# Editing a minibinder against a bacterial NYN domain-containing protein

The target is a bacterial NYN domain-containing protein, or possibly one domain of it: MLKKKKQRIYAFIDSQNLNVSTQKFGWKMDWRKFRKFLKDKYGVTRAYLFIGYVPEMMEMYEFLHGLGYGVVLKPTLEMHRIPKDASIKLEGEDKKPVKGNVDADMVLWTMKEMPNYDKAVIVTGDGDFFTLIEYLKEQGRLHKLLTPNVHYSSLFKPFQKNIEQLGKYHRQLSYKSRKPTPK

The starting design is a 68-residue helical minibinder: SLVEPFSKFPMKDKRVLLKALIKLFGKEEEYKKVLEAPDDDEEIDDEVEEALKELLEEYEKNYGPNAQ

This is the structural model for those sequences.
């Protein structure tokens, strides 16, 4: 048994939900360790990270891209396609309230990329993704639903067999030094 | 364009995407006819395609590369 059939497994990551949730539990995600973890544990071949666009954070987006994430900043714009002069244009971008949300971007990309993957790993605890996750399960495409902690949406009850809680791996995934977790 | 990647999707996939987007955008009242239709009601296929196109174009206009 030296060879396995290679599946195309894509991860779609709700970064805001993950960041807020890990922070509530006293730790921060090390994004380098997480990318390796997704590959080693779940066979993820491509990982999309959905982040609200803040021009001042461009160095962070470049860092994440260099780690192997597809960094999605807007529904039609993956990071490596941002024009060089976009920073000059961005000084005026925030003059109106932004009404879009990262959740919509994640649904759009997960559906758009369906021809390109066999299975998906969805990283969120947010129940707003129920319709997407239910559909992936019905299609036999739900590999894992990775929740940041134990407080994920009760809507995820039908997906229990696919759920793994990332908090169980906080020692492996934490940035810098680990804080002791109360038991 | 945000519309083009989905143009060849089966109607079932378009309906799933549309319902998800309607909920995420808080537009359930605006698209009530489509939401209340049975999932297998082929008579509304044109309305589903039009609604999906409208939502994708509006989202791209507001948050795409050329937004404001």
């Amino acid at each position: 048994m030296l060879k396995k059939k290679k599946q195309r497994i894509y991860a779609f990551i709700d970064s805001q939900n993950l960041n807020v949730s890990t922070q509530k539990f006293g730790w921060k995600m090390d994004w380098r360790k997480f990318r390796k973890f997704l590959k080693d544990k779940y066979g993820v071949t491509r990982a999309y990270l959905f982040i609200g666009y803040v021009p001042e954070m461009m160095e962070m987006y470049e860092f994440l891209h260099g780690l192997g994430y597809g960094v999605v900043l807007k529904p039609t714009l993956e990071m490596h396609r941002i024009p060089k002069d976009a920073s000059i244009k961005l000084e005026g971008e925030d003059k109106k309230p932004v009404k879009g949300n990262v959740d919509a971007d994640m649904v759009l990309w997960t559906m758009k990329e369906m021809p390109n993957y066999d299975k998906a790993v969805i990283v969120t605890g947010d129940g707003d993704f129920f319709t997407l996750i239910e559909y992936l399960k019905e299609q036999g495409r739900l590999h894992k639903l990775l929740t940041p902690n134990v407080h994920y949406s009760s809507l995820f009850k039908p997906f229990q067999k696919n759920i793994e809680q990332l908090g169980k791996y906080h020692r492996q995934l934490s940035y810098k030094s680990r804080k002791p977790t109360p038991k | 364009s945000l519309v083009e990647p989905f143009s060849k999707f089966p109607m079932k996939d378009k309906r799933v995407l549309l319902k998800a987007l309607i909920k995420l955008f808080g537009k359930e009242e605006e698209y009530k006819k489509v939401l209340e239709a049975p999932d297998d009601d082929e008579e509304i296929d044109d309305e589903v395609e039009e609604a999906l196109k409208e939502l994708l174009e509006e989202y791209e206009k507001n948050y795409g590369p050329n937004a404001q």

The site is a largely helical surface of the target, with A104, V107, L108 and M111 forming a hydrophobic middle. The binder's first helix and the following loop lie against target L108, M111 and K112. Its second helix runs from target Y135 past T131 to A104, and its fourth reaches the loops carrying P75 and N101. Every residue numbered above 68 here belongs to the target.

All the structures and effects described come from computational prediction, assessed at the interface, and none from measurement. Each round edits the parent, meaning the best design so far.

## Round 1: L21Q and F25W

Together, L21Q and F25W are predicted to impair binding severely. In the parent, these second-helix residues rest on target L108 and A104, respectively, but the variant cannot be placed reliably. A polar amide on a hydrophobic patch and an oversized ring are both plausible causes, and the pair does not separate them.

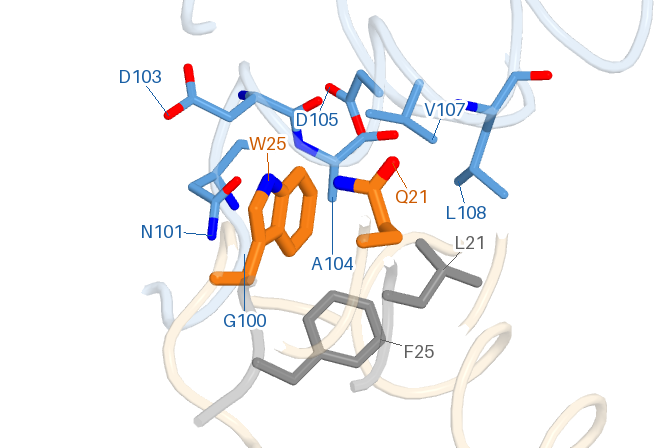
L21Q and F25W are overlaid on the parent's pose near target A104, V107 and L108, with old side chains gray, new ones orange and target residues blue. Only one of the repeated predictions is pictured each time, with dashes for its possible hydrogen bonds; the description keeps to bonds found in a majority of the models.

## Round 2: L56K

L56K underperforms badly in silico. The fourth-helix leucine only grazes target L108, yet with lysine the binding mode becomes uncertain. So slight a contact hardly explains the loss; the leucine may help hold the binder's own helices together.

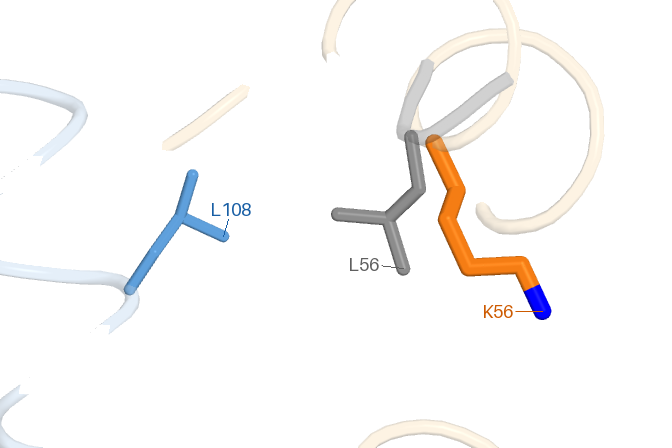
L56K is superimposed on the parent's pose beside target L108.

## Round 3: N66I and Q68G

Combining N66I with Q68G is predicted to be harmful. In the parent's tail, N66 has no lasting target contact and Q68 just brushes K96. The variant has no dependable placement, and these sparse contacts do not say why.

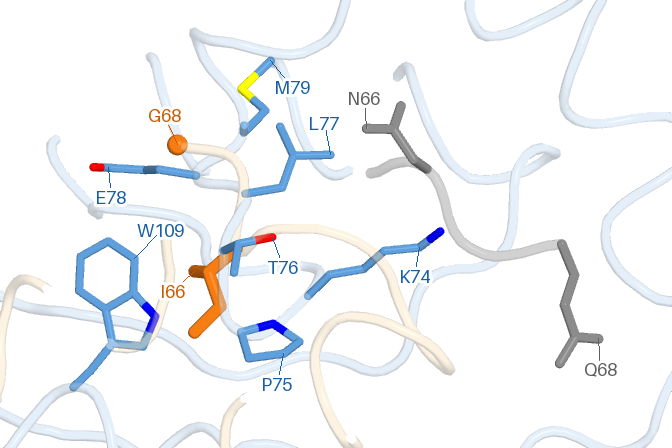
N66I and Q68G are laid onto the parent's pose near target K74 through M79 and W109.

## Round 4: F6Y and L21V

F6Y with L21V is predicted to diminish binding. Binder F6, in the first helix, nestles against target L108, M111 and K112, while L21 also meets L108. The variant's position is unresolved. Either the added hydroxyl or the shorter, branched valine could disturb this nonpolar packing.

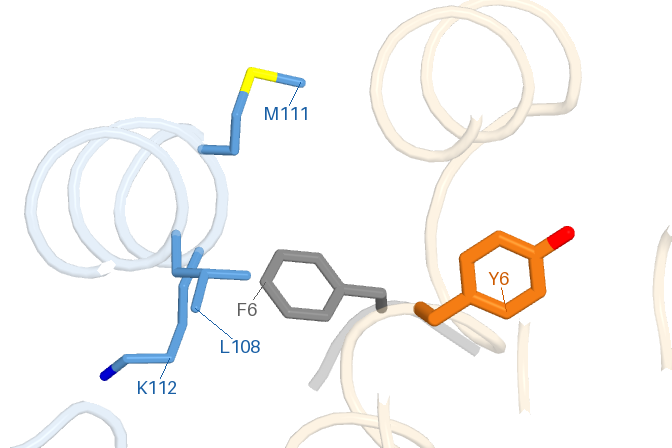
F6Y is overlaid on the parent's pose by target L108, M111 and K112.

## Round 5: L17K

L17K is predicted to be very harmful. From the second helix, L17 covers target L108 and M111, and no convincing complex emerges with lysine. The likely cost is burying a charge against hydrophobic side chains.

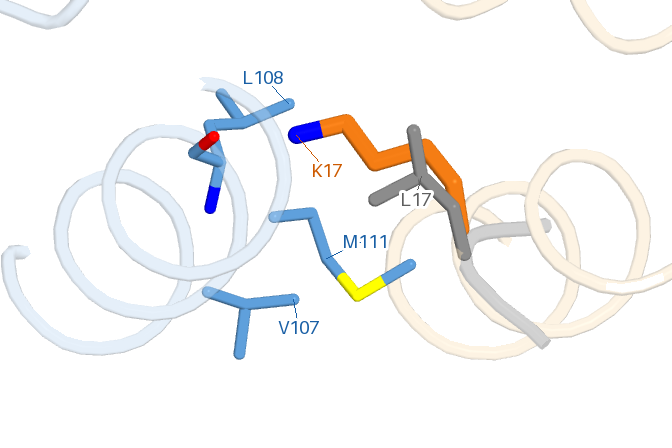
L17K is set onto the parent's pose next to target V107, L108 and M111.

## Round 6: Q68L

Q68L underperforms the parent in silico. The terminal glutamine only skims target K96, and the leucine variant cannot be positioned with confidence. The contacts offer no clear reason, and the starting design remains the parent.

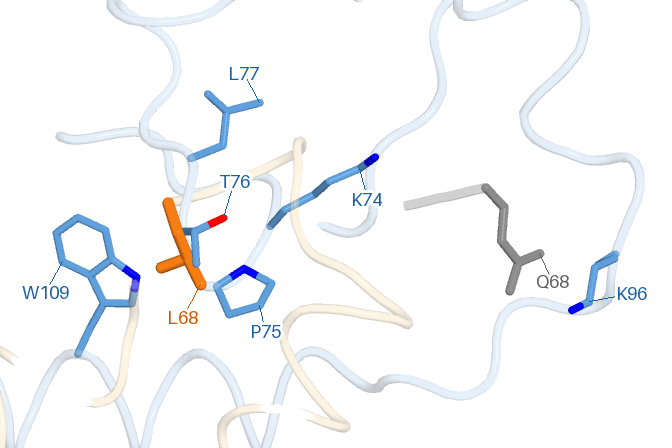
Q68L is superimposed on the parent's pose near target K74 through L77, K96 and W109.

## Round 7: P5V

P5V is predicted to boost binding greatly and is carried forward. The first-helix proline lies against target K112, which valine touches only lightly. Elsewhere, binder F9 gains contact with target P115 and binder D13 with M111, while Y63 leaves G100. Valine restores the backbone amide hydrogen that proline lacks, so the benefit may come from a more regular helix that seats its neighbours better.

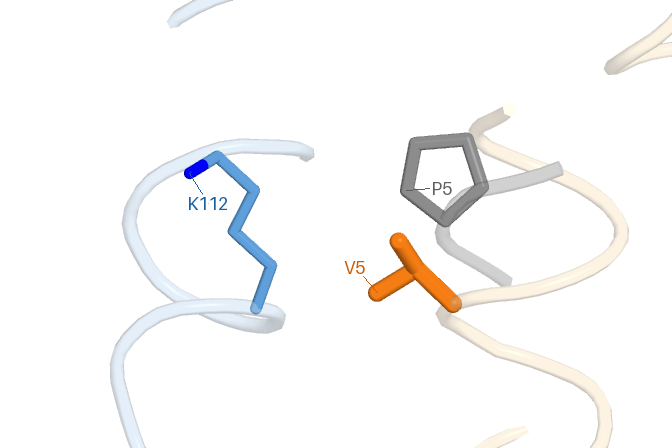
P5V is shown beside target K112.

## Round 8: K23E

K23E is predicted to improve binding, and it joins P5V in the parent. The second-helix lysine scarcely reaches target D128, whereas glutamate forms a hydrogen bond to T131. The pose also shifts, settling binder L2 and Y59 against target P75. The new bond probably helps, though the repositioning may contribute too.

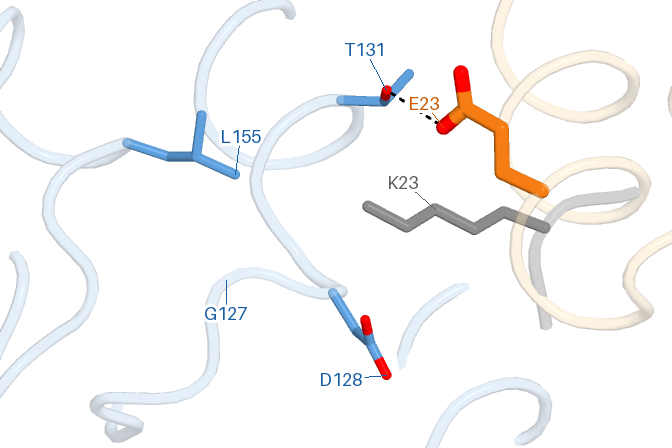
K23E appears with target G127, D128, T131 and L155.

## Round 9: K19Y

In silico, K19Y falls far short of the parent. Binder K19, on the second helix, leans on target T131. Tyrosine keeps only a glancing contact, and binder D13 loses M111. A flexible lysine seems to fit here better than a rigid ring.

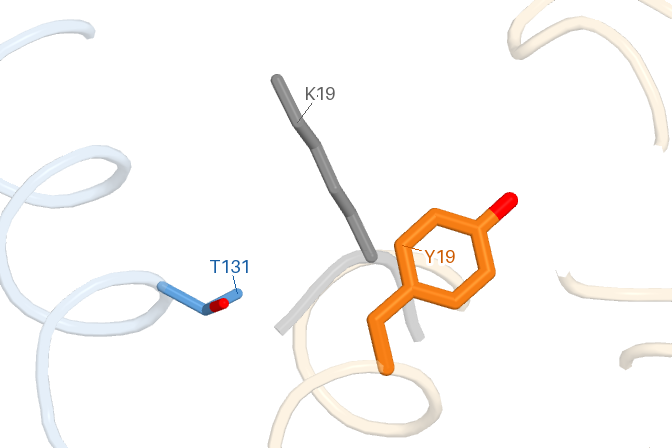
K19Y is shown next to target T131.

## Round 10: K33H

K33H is predicted to diminish binding sharply. Neither side chain at this third-helix position engages the target consistently, so the contacts leave the result unexplained. Histidine's weaker preference for helices is one possibility.

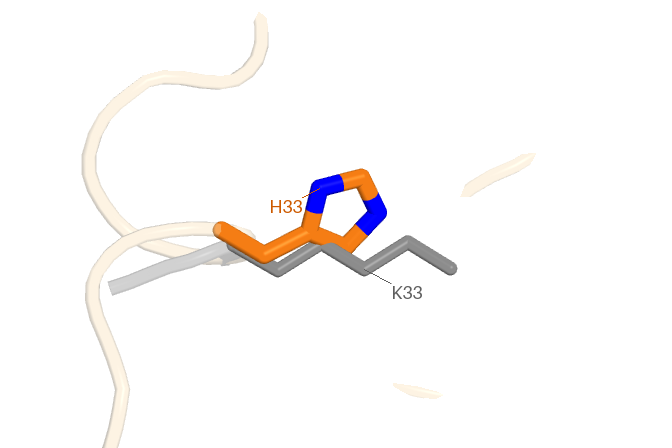
K33H is shown with the old binder laid onto the new pose and no target residue close enough to draw.

## Round 11: L2I and F25Y

The pairing of L2I and F25Y is predicted to be highly harmful. Binder L2, in the first helix, sits against target P75 and T76; isoleucine gives these up and merely brushes K112. Tyrosine at 25 keeps the contact with A104, while binder D13 loses M111. The first helix may be seated differently, but an unwelcome hydroxyl at 25 could also be responsible.

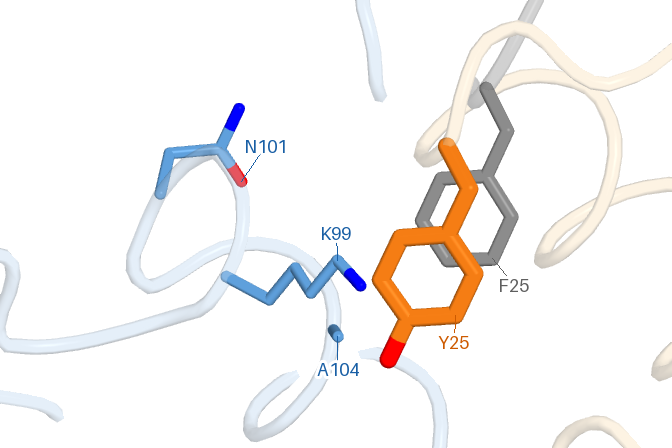
F25Y appears with target K99, N101 and A104.

## Round 12: Y59W

Y59W is predicted to impair binding heavily. This fourth-helix tyrosine fits against target P75, N101, A104 and L108, and hydrogen-bonds to D105 and the N101 backbone. With tryptophan there is no trustworthy pose. The indole is larger and has no hydroxyl, so it probably cannot reproduce that combination of packing and polar bonding.

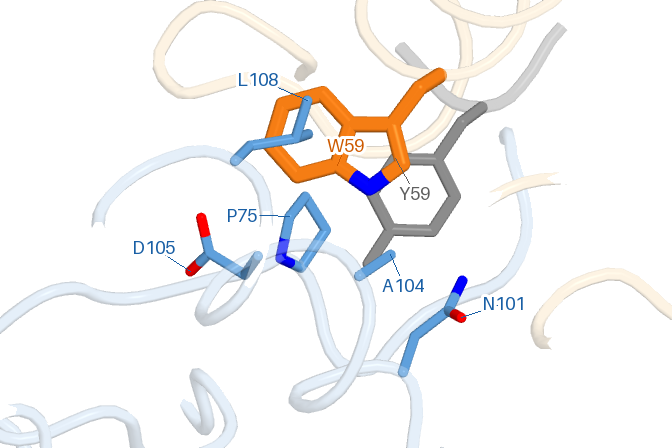
Y59W is shown among target P75, N101, A104, D105 and L108.

## Round 13: E29K and L55I

The variant with E29K and L55I outperforms the parent in silico, and both edits are kept. Position 29 in the third helix and position 55 in the fourth make no persistent target contact before or after, and binder L2 actually loses P75. The gain may be indirect, through charge or internal packing, and cannot be assigned to either edit.

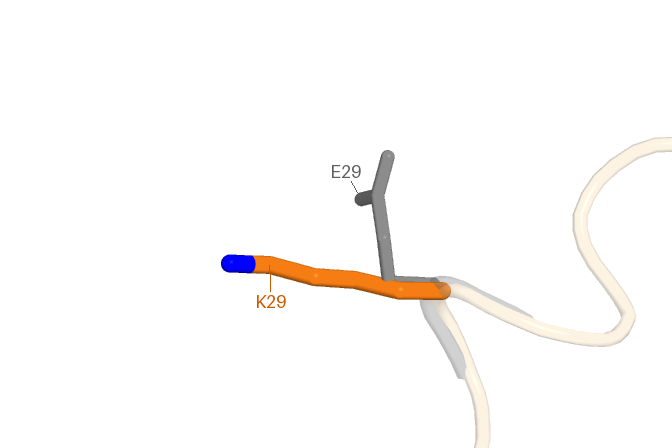
E29K is shown with no target residue near enough to draw.

## Round 14: F6W

F6W underperforms by a wide margin in silico. Tryptophan retains target M111 and K112 but loses the phenylalanine's contact with L108, and binder D13 comes away from M111. With round 4, where tyrosine was not tested alone, this suggests a space best matched by a plain phenyl ring.

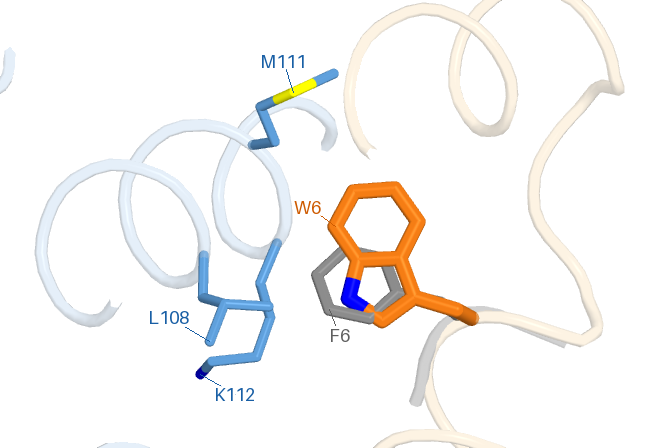
F6W appears beside target L108, M111 and K112.

## Round 15: K12M

K12M is predicted to be harmless but brings no clear gain, so the parent keeps lysine. Both side chains lie against target Y135 from the second helix, suggesting that this contact relies on a long, flexible chain more than on charge.

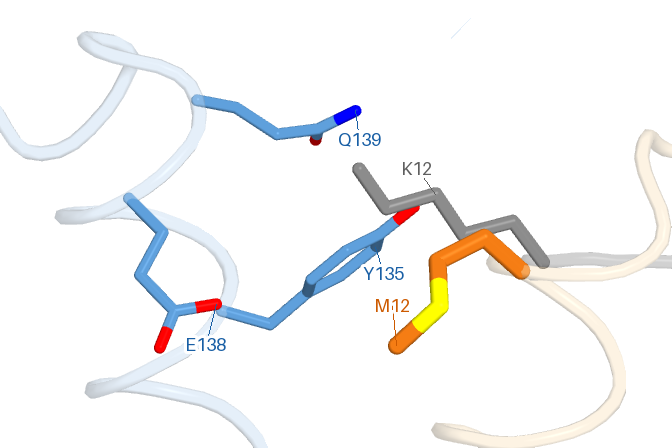
K12M is shown with target Y135, E138 and Q139.

## Round 16: A20G

A20G is predicted to diminish binding greatly. The second-helix alanine meets target T131, whereas glycine makes no stable contact. Binder K19 also loses T131 and Y59 loses its packing against N101, although Y63 picks up K74. Removing the methyl group probably both leaves a gap and loosens the helix.

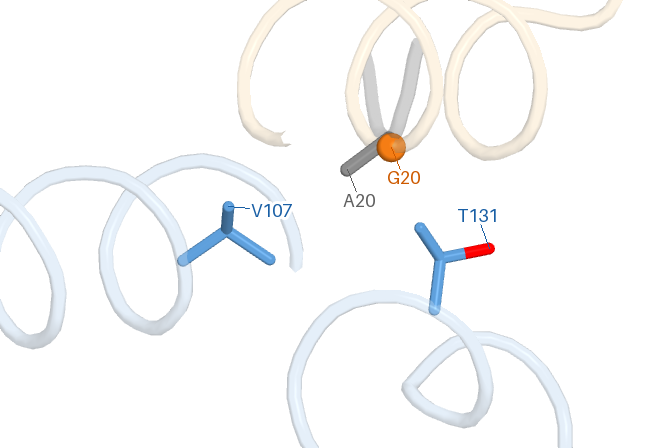
A20G appears near target V107 and T131.

## Round 17: K19Y

On the parent that now includes E29K and L55I, K19Y is predicted to impair binding. Lysine again rests on target T131, while tyrosine has no sustained target contact. The shared feature with round 9 is weakened packing at T131, making that a plausible cause in both.

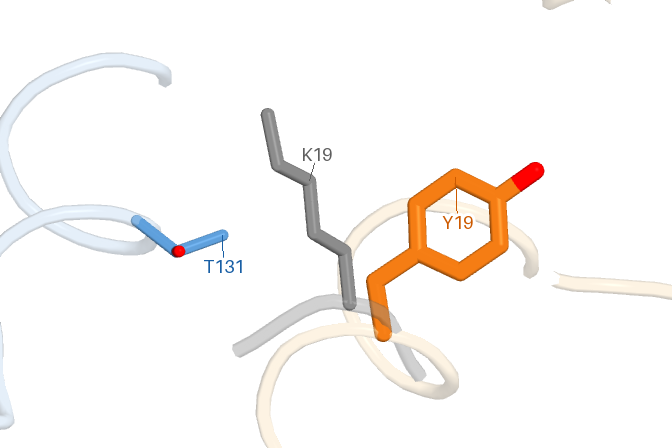
K19Y is shown beside target T131.

## The final design and what the target wants

The best design carries P5V, K23E, E29K and L55I. It far outperforms the start in silico, and its interface is predicted with confidence.

Final sequence: SLVEVFSKFPMKDKRVLLKALIELFGKEKEYKKVLEAPDDDEEIDDEVEEALKEILEEYEKNYGPNAQ

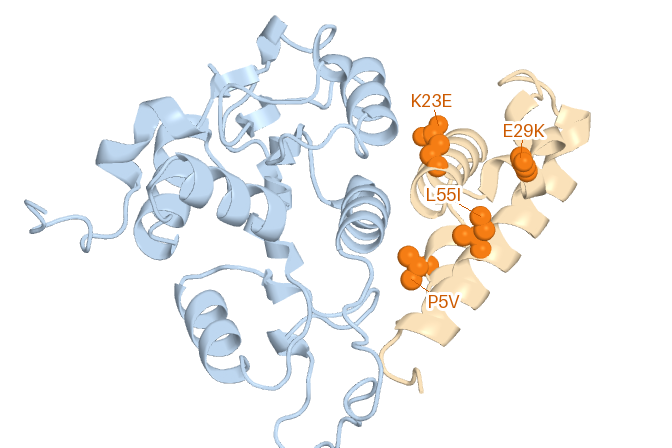
The whole final complex is shown with the target pale blue, the binder pale orange and the side chains that differ from the start as orange spheres.

The predictions favor closely fitted hydrophobic side chains over target A104, L108 and M111, supplied by binder F6, L17, L21, L24 and F25. Beside that patch they favor tyrosine at 59, which combines ring packing with hydrogen bonds to target D105 and the N101 backbone. Around target T131, the preferred set is a flexible lysine at 19, alanine at 20 and a hydrogen-bonding glutamate at 23. Binder K12, D13 and V16 cover target Y135, with D13 supplying a hydrogen bond and position 12 tolerating methionine. In the first helix, valine is preferred to proline at 5.

They argue against lysine at 17 or 56, tryptophan at 6 or 59, tyrosine at 19 and glycine at 20. The evidence at 2, 21 and 25 is less certain because those edits came in pairs. Positions with little or no target contact, such as 33 and the tail, also deserve care, since changing them can still diminish predicted binding.